User: What is the target, and where does the minibinder sit on it?

Target sequence: MPYLRFKGFDEGFLRKLGPLVVEEFSRVAVVPPEVVKIELLNIVQITATPRSLEIFIFPRDQKKHDAIAATLAGILGRYGYDDVHIFFVLLSPSLYYKEGIPLNNVSWLP

Starting binder: GPLTPEQQAELYREALAYLAILERRFARNLRRIEAEARRRGDAEPSMEEVVAVYASNAELWREFWRRKVSPSQYDQQ

Backbone model:
Amino acid sequence: MPYLRFKGFDEGFLRKLGPLVVEEFSRVAVVPPEVVKIELLNIVQITATPRSLEIFIFPRDQKKHDAIAATLAGILGRYGYDDVHIFFVLLSPSLYYKEGIPLNNVSWLP
Amino acid sequence: GPLTPEQQAELYREALAYLAILERRFARNLRRIEAEARRRGDAEPSMEEVVAVYASNAELWREFWRRKVSPSQYDQQ
Repeated sequence: MPYLRFKGFDEGFLRKLGPLVVEEFSRVAVVPPEVVKIELLNIVQITATPRSLEIFIFPRDQKKHDAIAATLAGILGRYGYDDVHIFFVLLSPSLYYKEGIPLNNVSWLP
Repeated sequence: GPLTPEQQAELYREALAYLAILERRFARNLRRIEAEARRRGDAEPSMEEVVAVYASNAELWREFWRRKVSPSQYDQQ
């Protein structure tokens, strides 16, 4: 399920970094790499805004959320993208639909 | 069909154990490309060389999932 939506980034950079982000996210979140979706959002800034990364994911415990955010911040910082604001958008499996059917598997994580 | 809670817990434990193996492999490969860069006179490996090390691990991680779950069970992860 996870979606990683980047704002304020260069497309060429993200295409090069993609395999690294997929590996590290899937490792830390303990999910198949194939379910990790990376998207670039083209936005128009109305006020001054930082670069951001929105992480759409089913809830984990706080330690796991912290580890995911720290890992991604570290990768971005290594390649010159400091001060990226990272935040989670937590979804419920009962409200995530595929072909009109909700997943309804909230307890599949230990 | 869907994994039971017990099956999911066992999968999670197996995944963590395998990730420990992949972490050791990653560290070894990263040290190798760092040493090669120093022999060339470079301070660090190129971004392309680093990404390749990650991609190598990612392929093994993908294969782990393919052995352990069906494609329909991916969505539950």

Advisor: The target is a bacterial DUF1904 domain-containing protein. The helical, 77-residue binder lies along a helix bearing both hydrophobic and charged side chains, and reaches the neighbouring loops. All structures and binding effects here are computed predictions, not experimental measurements.

User: What happens on mutating binder Asn57 to Pro?

Advisor: The mutation is predicted to be deleterious. Asn57, in helix 2, only grazes target Glu23, and proline has no lasting contact. Binder Trp61, a turn away, loses its hydrogen bonds to the backbone of target Ser26 and Val31. Proline lacks the amide hydrogen a helix needs, so it probably distorts this stretch.

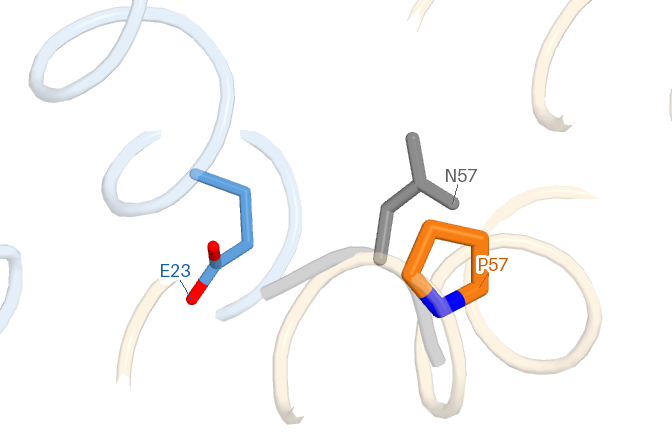
Asn57 to Pro near target Glu23, with the old side chain gray, the new one orange and the target blue. Here and below, any dashes link polar atoms that lie close in one sampled model; only those that persist from model to model count as bonds in the text.

User: And Tyr74 to Asp?

Advisor: This is also predicted to be deleterious. Tyr74, in helix 3, rests against target Pro32, Glu34 and Val35, and aspartate keeps none of these contacts. Binder Gln77 also leaves Pro32, although binder Leu11 gains target Trp108. A short, negative side chain is likely a poor neighbour for Glu34.

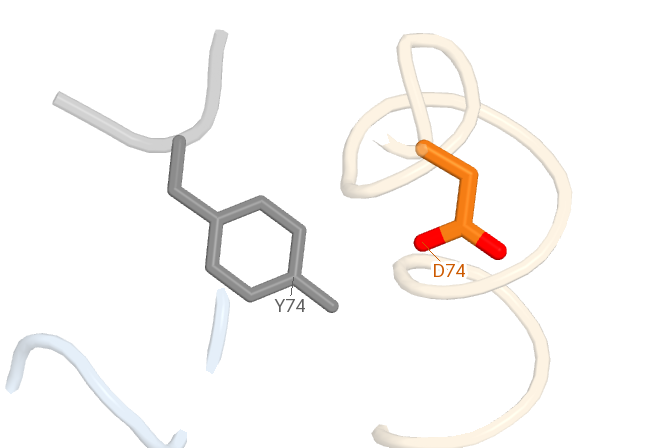
Tyr74 to Asp, with the old binder laid onto the new pose.

User: What about Val50 to Ile?

Advisor: The predicted effect is neutral, so the starting design remains the baseline. Val50, in helix 2, leans on target Arg78, which isoleucine only brushes. The extra carbon seems to add nothing useful.

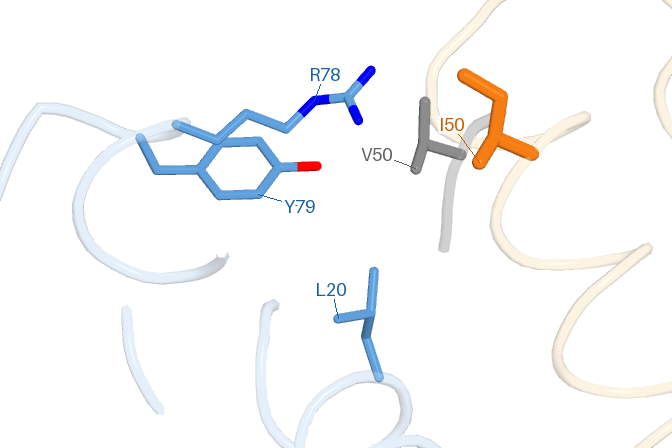
Val50 to Ile, with target Leu20, Arg78 and Tyr79.

User: How does Trp65 to Pro fare?

Advisor: It is predicted to be strongly deleterious. Trp65 covers target Val31 and Pro32, while the proline design cannot be placed reliably, so its contacts are unknown. Both the lost ring and a disrupted helix 2 could contribute.

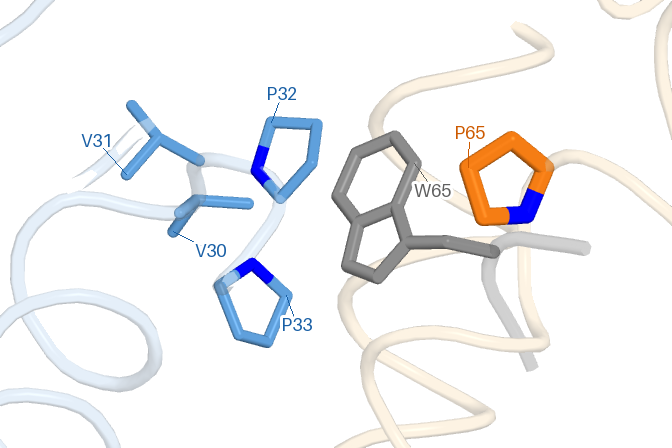
Trp65 to Pro, with target Val30, Val31, Pro32 and Pro33.

User: What does Gln76 to Lys do?

Advisor: A deleterious effect is predicted. In helix 3, Gln76 skims target Trp108, whereas lysine skims target Lys98 and Leu103. Binder Asp75 loses its salt bridge to Lys98, perhaps disturbed by the added positive charge, and binder Gln77 loses target Pro32. Binder Leu11 and Trp65 pick up Trp108, apparently without compensating.

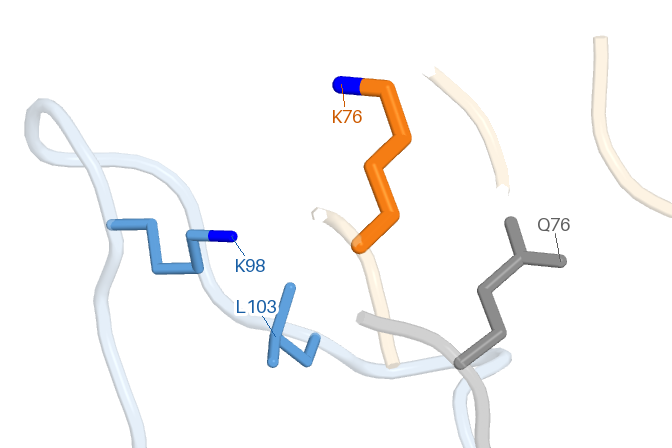
Gln76 to Lys, with target Lys98 and Leu103 and the old binder laid onto the new pose.

User: And Tyr74 to Arg?

Advisor: This mutation is predicted to be beneficial, and it enters the baseline. Arginine gives up target Val35 but stays against Pro32 and Glu34, forming a salt bridge with the latter. Binder Arg66 loses its own bridge to Glu34, and binder Arg62 loses touch with that residue. Together with the aspartate result, this suggests that position 74 is well placed to complement the acid's charge.

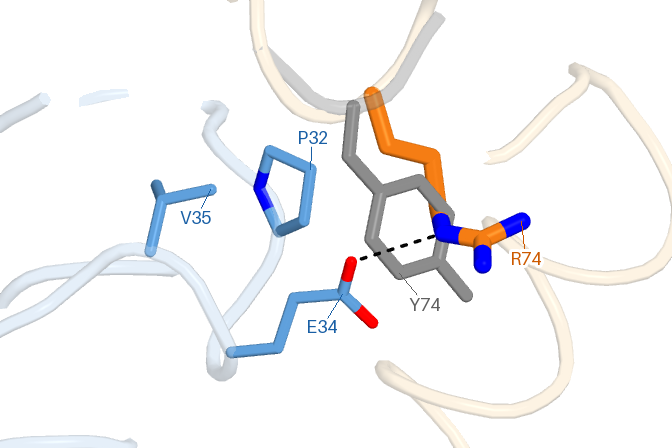
Tyr74 to Arg, with target Pro32, Glu34 and Val35.

User: What about Arg62 to Trp?

Advisor: The prediction is strongly deleterious. Arg62, in helix 2, lies against target Pro33, but with tryptophan no dependable binding arrangement emerges. The rigid ring may not fit where a flexible chain does, though there are no contacts to confirm this.

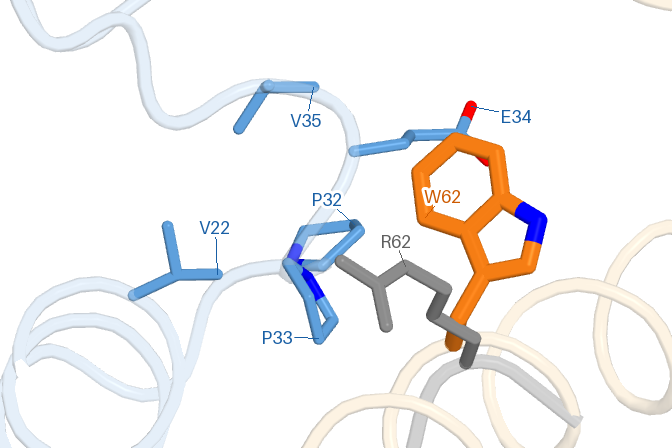
Arg62 to Trp, laid onto the earlier design's pose, with target Val22, Pro32, Pro33, Glu34 and Val35.

User: How does Val50 to Ala compare with the baseline?

Advisor: It is predicted to be deleterious. In this baseline, Val50 lightly contacts target Leu20, Arg78 and Tyr79. Alanine holds none of them, and binder Val51 comes away from target Pro19 and Leu20. Since isoleucine is tolerated, some bulk here probably helps seat this end of helix 2.

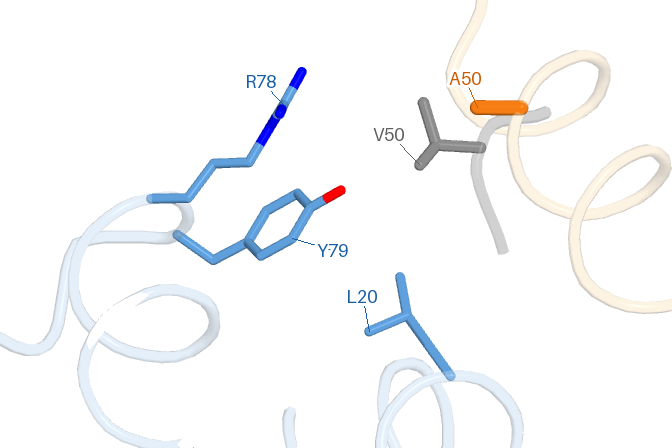
Val50 to Ala, with target Leu20, Arg78 and Tyr79.

User: What follows from Met47 to Asp?

Advisor: The change is predicted to be deleterious. Met47, in helix 2, nestles among target Phe13, Lys16, Leu17 and Tyr79, while aspartate makes no stable contact, plausibly because burying a charge in this largely nonpolar patch is costly. Binder Val51 also loses target Pro19 and Leu20, and binder Tyr54 loses target Glu23, although binder Trp61 gains target Arg27.

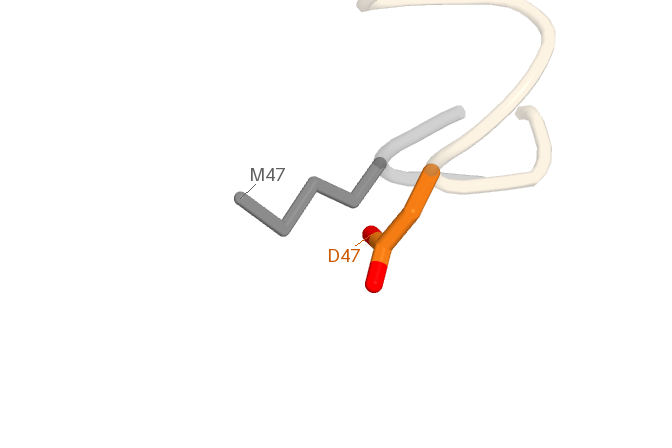
Met47 to Asp, with the old binder laid onto the new pose.

User: And Leu19 to Trp?

Advisor: A strongly deleterious effect is predicted. Leu19, in helix 1, meets target Arg27. Tryptophan keeps that contact and adds target Glu23, but binder Trp61 loses target Val30. Crowding is possible, though these modest shifts do not explain so large a penalty.

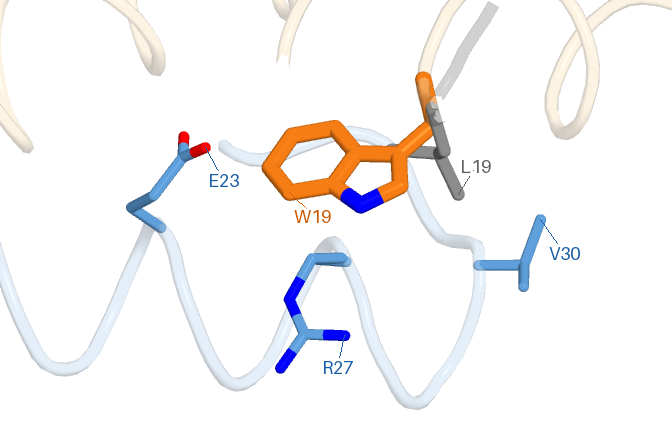
Leu19 to Trp, with target Glu23, Arg27 and Val30.

User: What does Tyr54 to His do?

Advisor: It is predicted to be beneficial, so His54 joins Arg74 in the baseline. From helix 2, histidine retains tyrosine's contacts with target Leu20, Glu23 and Glu24 and adds a hydrogen bond to Glu23. The smaller ring seems to preserve the fit while putting a donor within reach of the acid.

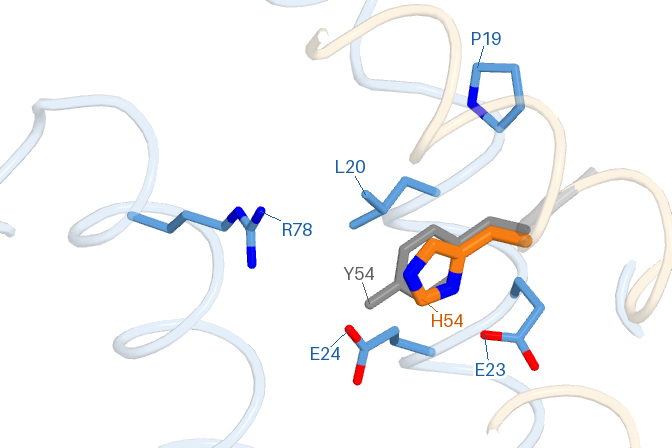
Tyr54 to His, with target Pro19, Leu20, Glu23, Glu24 and Arg78.

User: What about Gln77 to Phe?

Advisor: This is predicted to be neutral and is not kept. Either terminal residue touches target Val31 and Pro32, and phenylalanine adds target Trp108 and a backbone hydrogen bond to target Met1. Among other shifts, binder Arg66 regains its salt bridge to target Glu34, while binder Arg74 packs less closely there. Extra contacts alone need not improve a design.

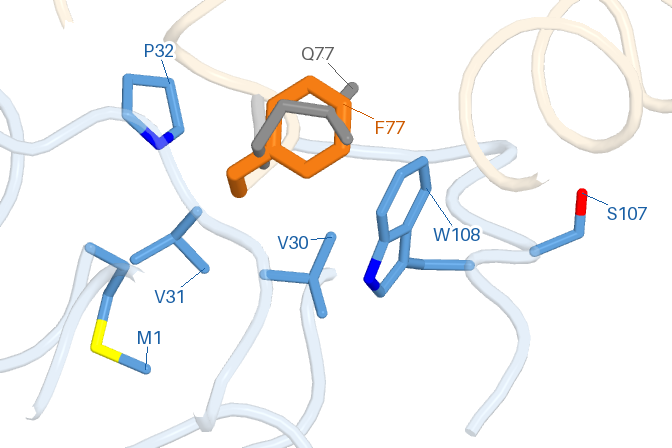
Gln77 to Phe, with target Met1, Val30, Val31, Pro32, Ser107 and Trp108.

User: And Glu44 to Lys?

Advisor: The charge reversal is predicted to be neutral, so Glu44 stays. It sits in a loop and scarcely reaches target Arg78, while lysine finds no regular partner. Any attraction to Arg78 appears to matter little.

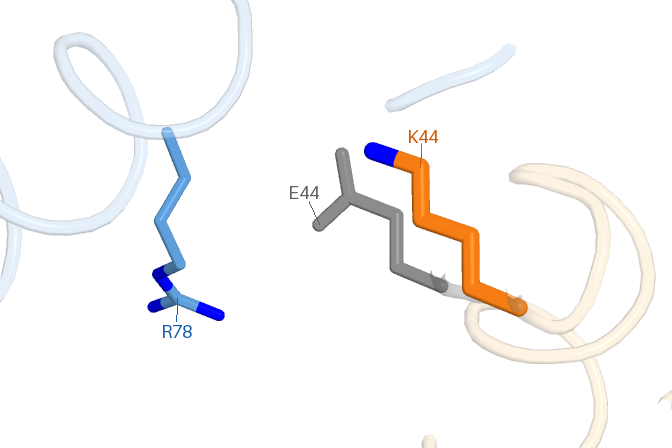
Glu44 to Lys, with target Arg78.

User: How does Trp61 to Met fare?

Advisor: Its predicted effect is neutral, leaving the baseline unchanged. Trp61 lies against target Ser26, Val30 and Pro33 and hydrogen bonds to Ser26 and the Val31 backbone. Methionine keeps only Pro33, which binder Ala58 now also touches. Nonpolar cover of Pro33 may suffice, but the contacts do not fully explain this tolerance.

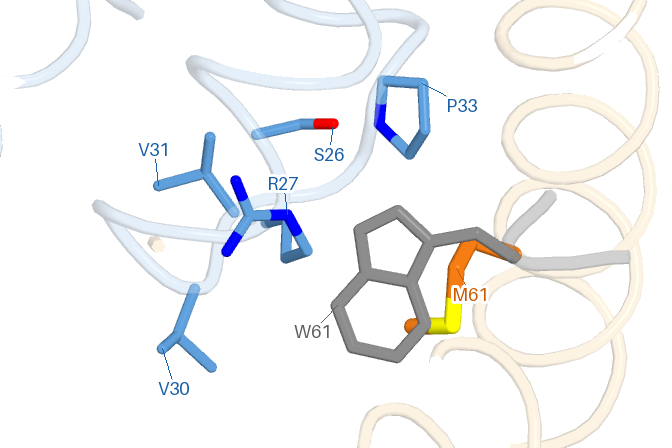
Trp61 to Met, with target Ser26, Arg27, Val30, Val31 and Pro33.

User: What happens with Glu44 to Phe?

Advisor: Again the prediction is neutral, and the baseline holds. The faint contact with target Arg78 disappears and the ring settles on nothing in the target, which fits a position at the edge of the interface.

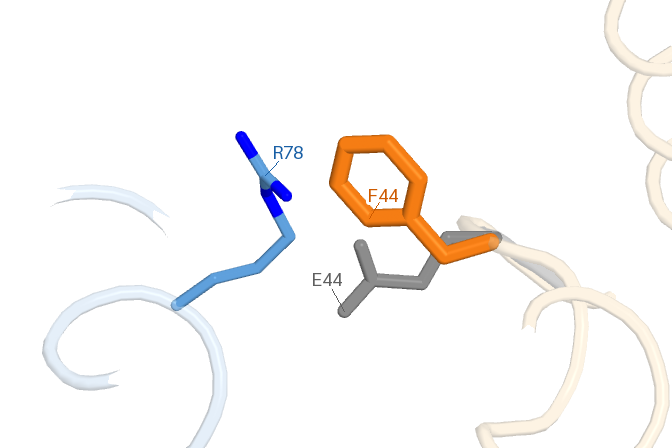
Glu44 to Phe, with target Arg78.

User: And Tyr12 to Leu?

Advisor: The mutation is predicted to be neutral and is not carried forward. Tyr12, in helix 1, contacts target Val30 and Pro110, and leucine trades Val30 for target Leu109. Binder Leu11 and Trp65 also reach Leu109, and binder Gln77 hydrogen bonds to the backbone of target Ser107. The gains and the loss may cancel.

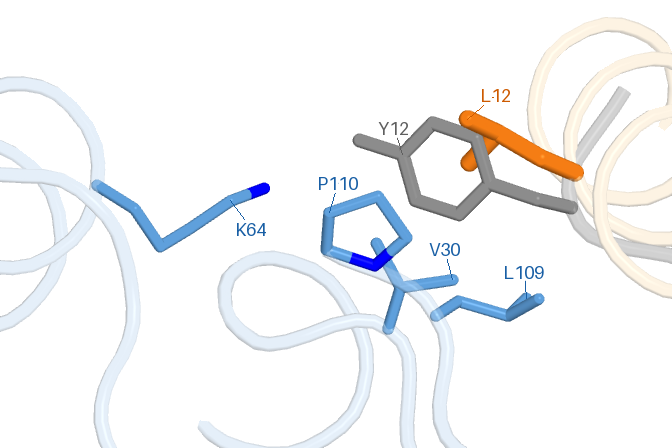
Tyr12 to Leu, with target Val30, Lys64, Leu109 and Pro110.

User: What about Met47 to Val?

Advisor: A neutral effect is predicted, so Met47 remains. Valine keeps target Lys16 and Tyr79 but falls short of Phe13 and Leu17. Set beside aspartate, this suggests that being nonpolar matters more here than covering the whole patch.

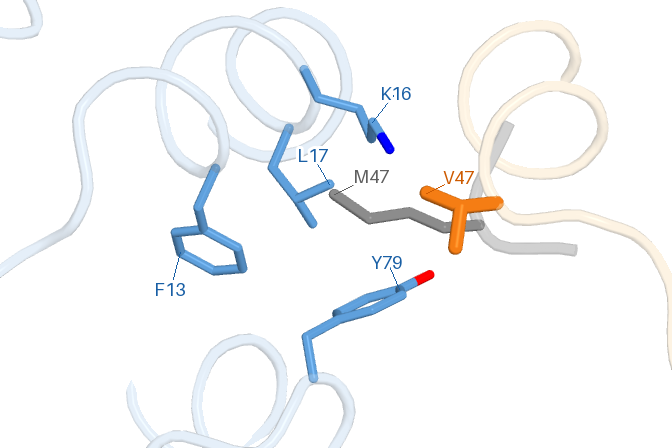
Met47 to Val, with target Phe13, Lys16, Leu17 and Tyr79.

User: What does His54 to Val do?

Advisor: It is predicted to be strongly deleterious. Valine still meets target Leu20 and Glu23 but loses Glu24 and the hydrogen bond to Glu23. Binder Val51 also parts from Leu20, and binder Asn57 from target Glu23. Histidine and tyrosine both offer reach and a polar ring, which this acidic spot seems to favor.

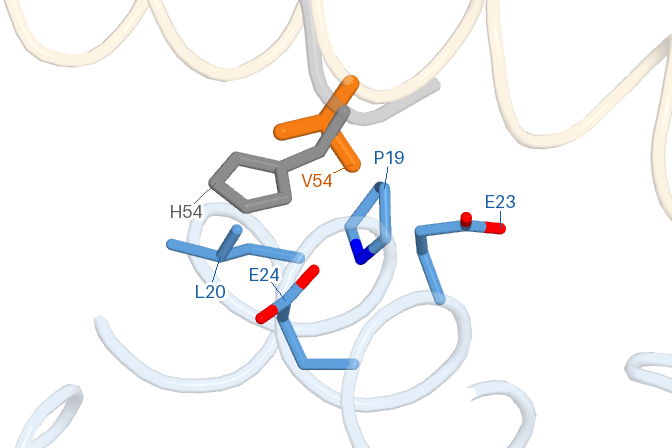
His54 to Val, with target Pro19, Leu20, Glu23 and Glu24.

User: And Phe26 to Lys?

Advisor: This is predicted to be beneficial and joins the baseline. Phe26, in helix 1, has no persistent target contact, whereas lysine forms salt bridges with target Glu23 and Glu24. The binder's own Glu23 now meets target Arg27, and binder Tyr12 gains target Leu109, while binder Trp65 loses target Val30. The bridges presumably outweigh the like charges brought together: Lys26 near target Arg27, and binder Glu23 near target Glu23.

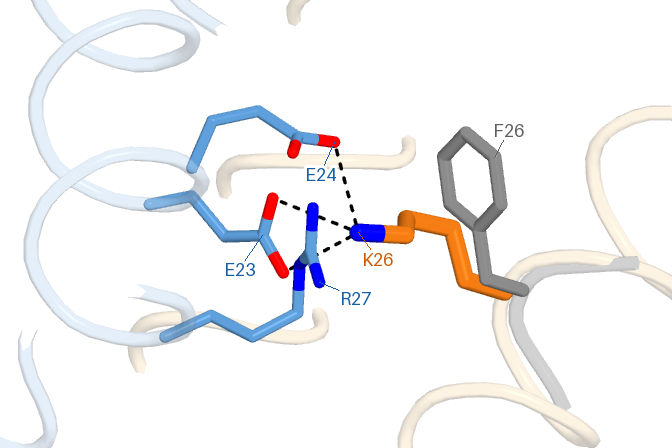
Phe26 to Lys, with target Glu23, Glu24 and Arg27.

User: Which design is best overall?

Advisor: The design combining Phe26 to Lys, Tyr54 to His and Tyr74 to Arg is predicted to be far better than the start, and its interface is modelled with confidence.

Its sequence: GPLTPEQQAELYREALAYLAILERRKARNLRRIEAEARRRGDAEPSMEEVVAVHASNAELWREFWRRKVSPSQRDQQ

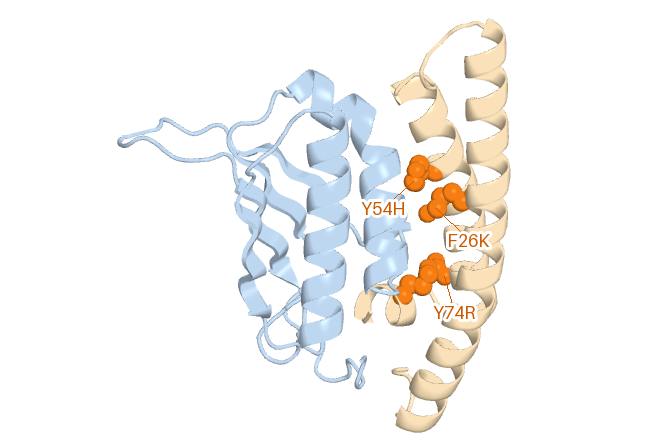
The whole final complex, with the target pale blue, the binder pale orange and side chains that differ from the start as orange spheres.

User: What does this target want from a binder?

Advisor: The predictions favor partners for its acidic residues: lysine at binder position 26 and a hydrogen-bonding histidine at 54 for target Glu23 and Glu24, and arginine at 74 for target Glu34. Around these, they favor a nonpolar side chain at binder position 47, at least valine's bulk at 50, and keeping Leu19, Arg62 and Trp65. Binder positions 12, 44, 61 and 77 tolerate the substitutions tried.

On the binder, they disfavor proline within helix 2, aspartate at 47 or 74, tryptophan at 19 or 62, alanine at 50, valine at 54, and lysine at 76 beside target Lys98.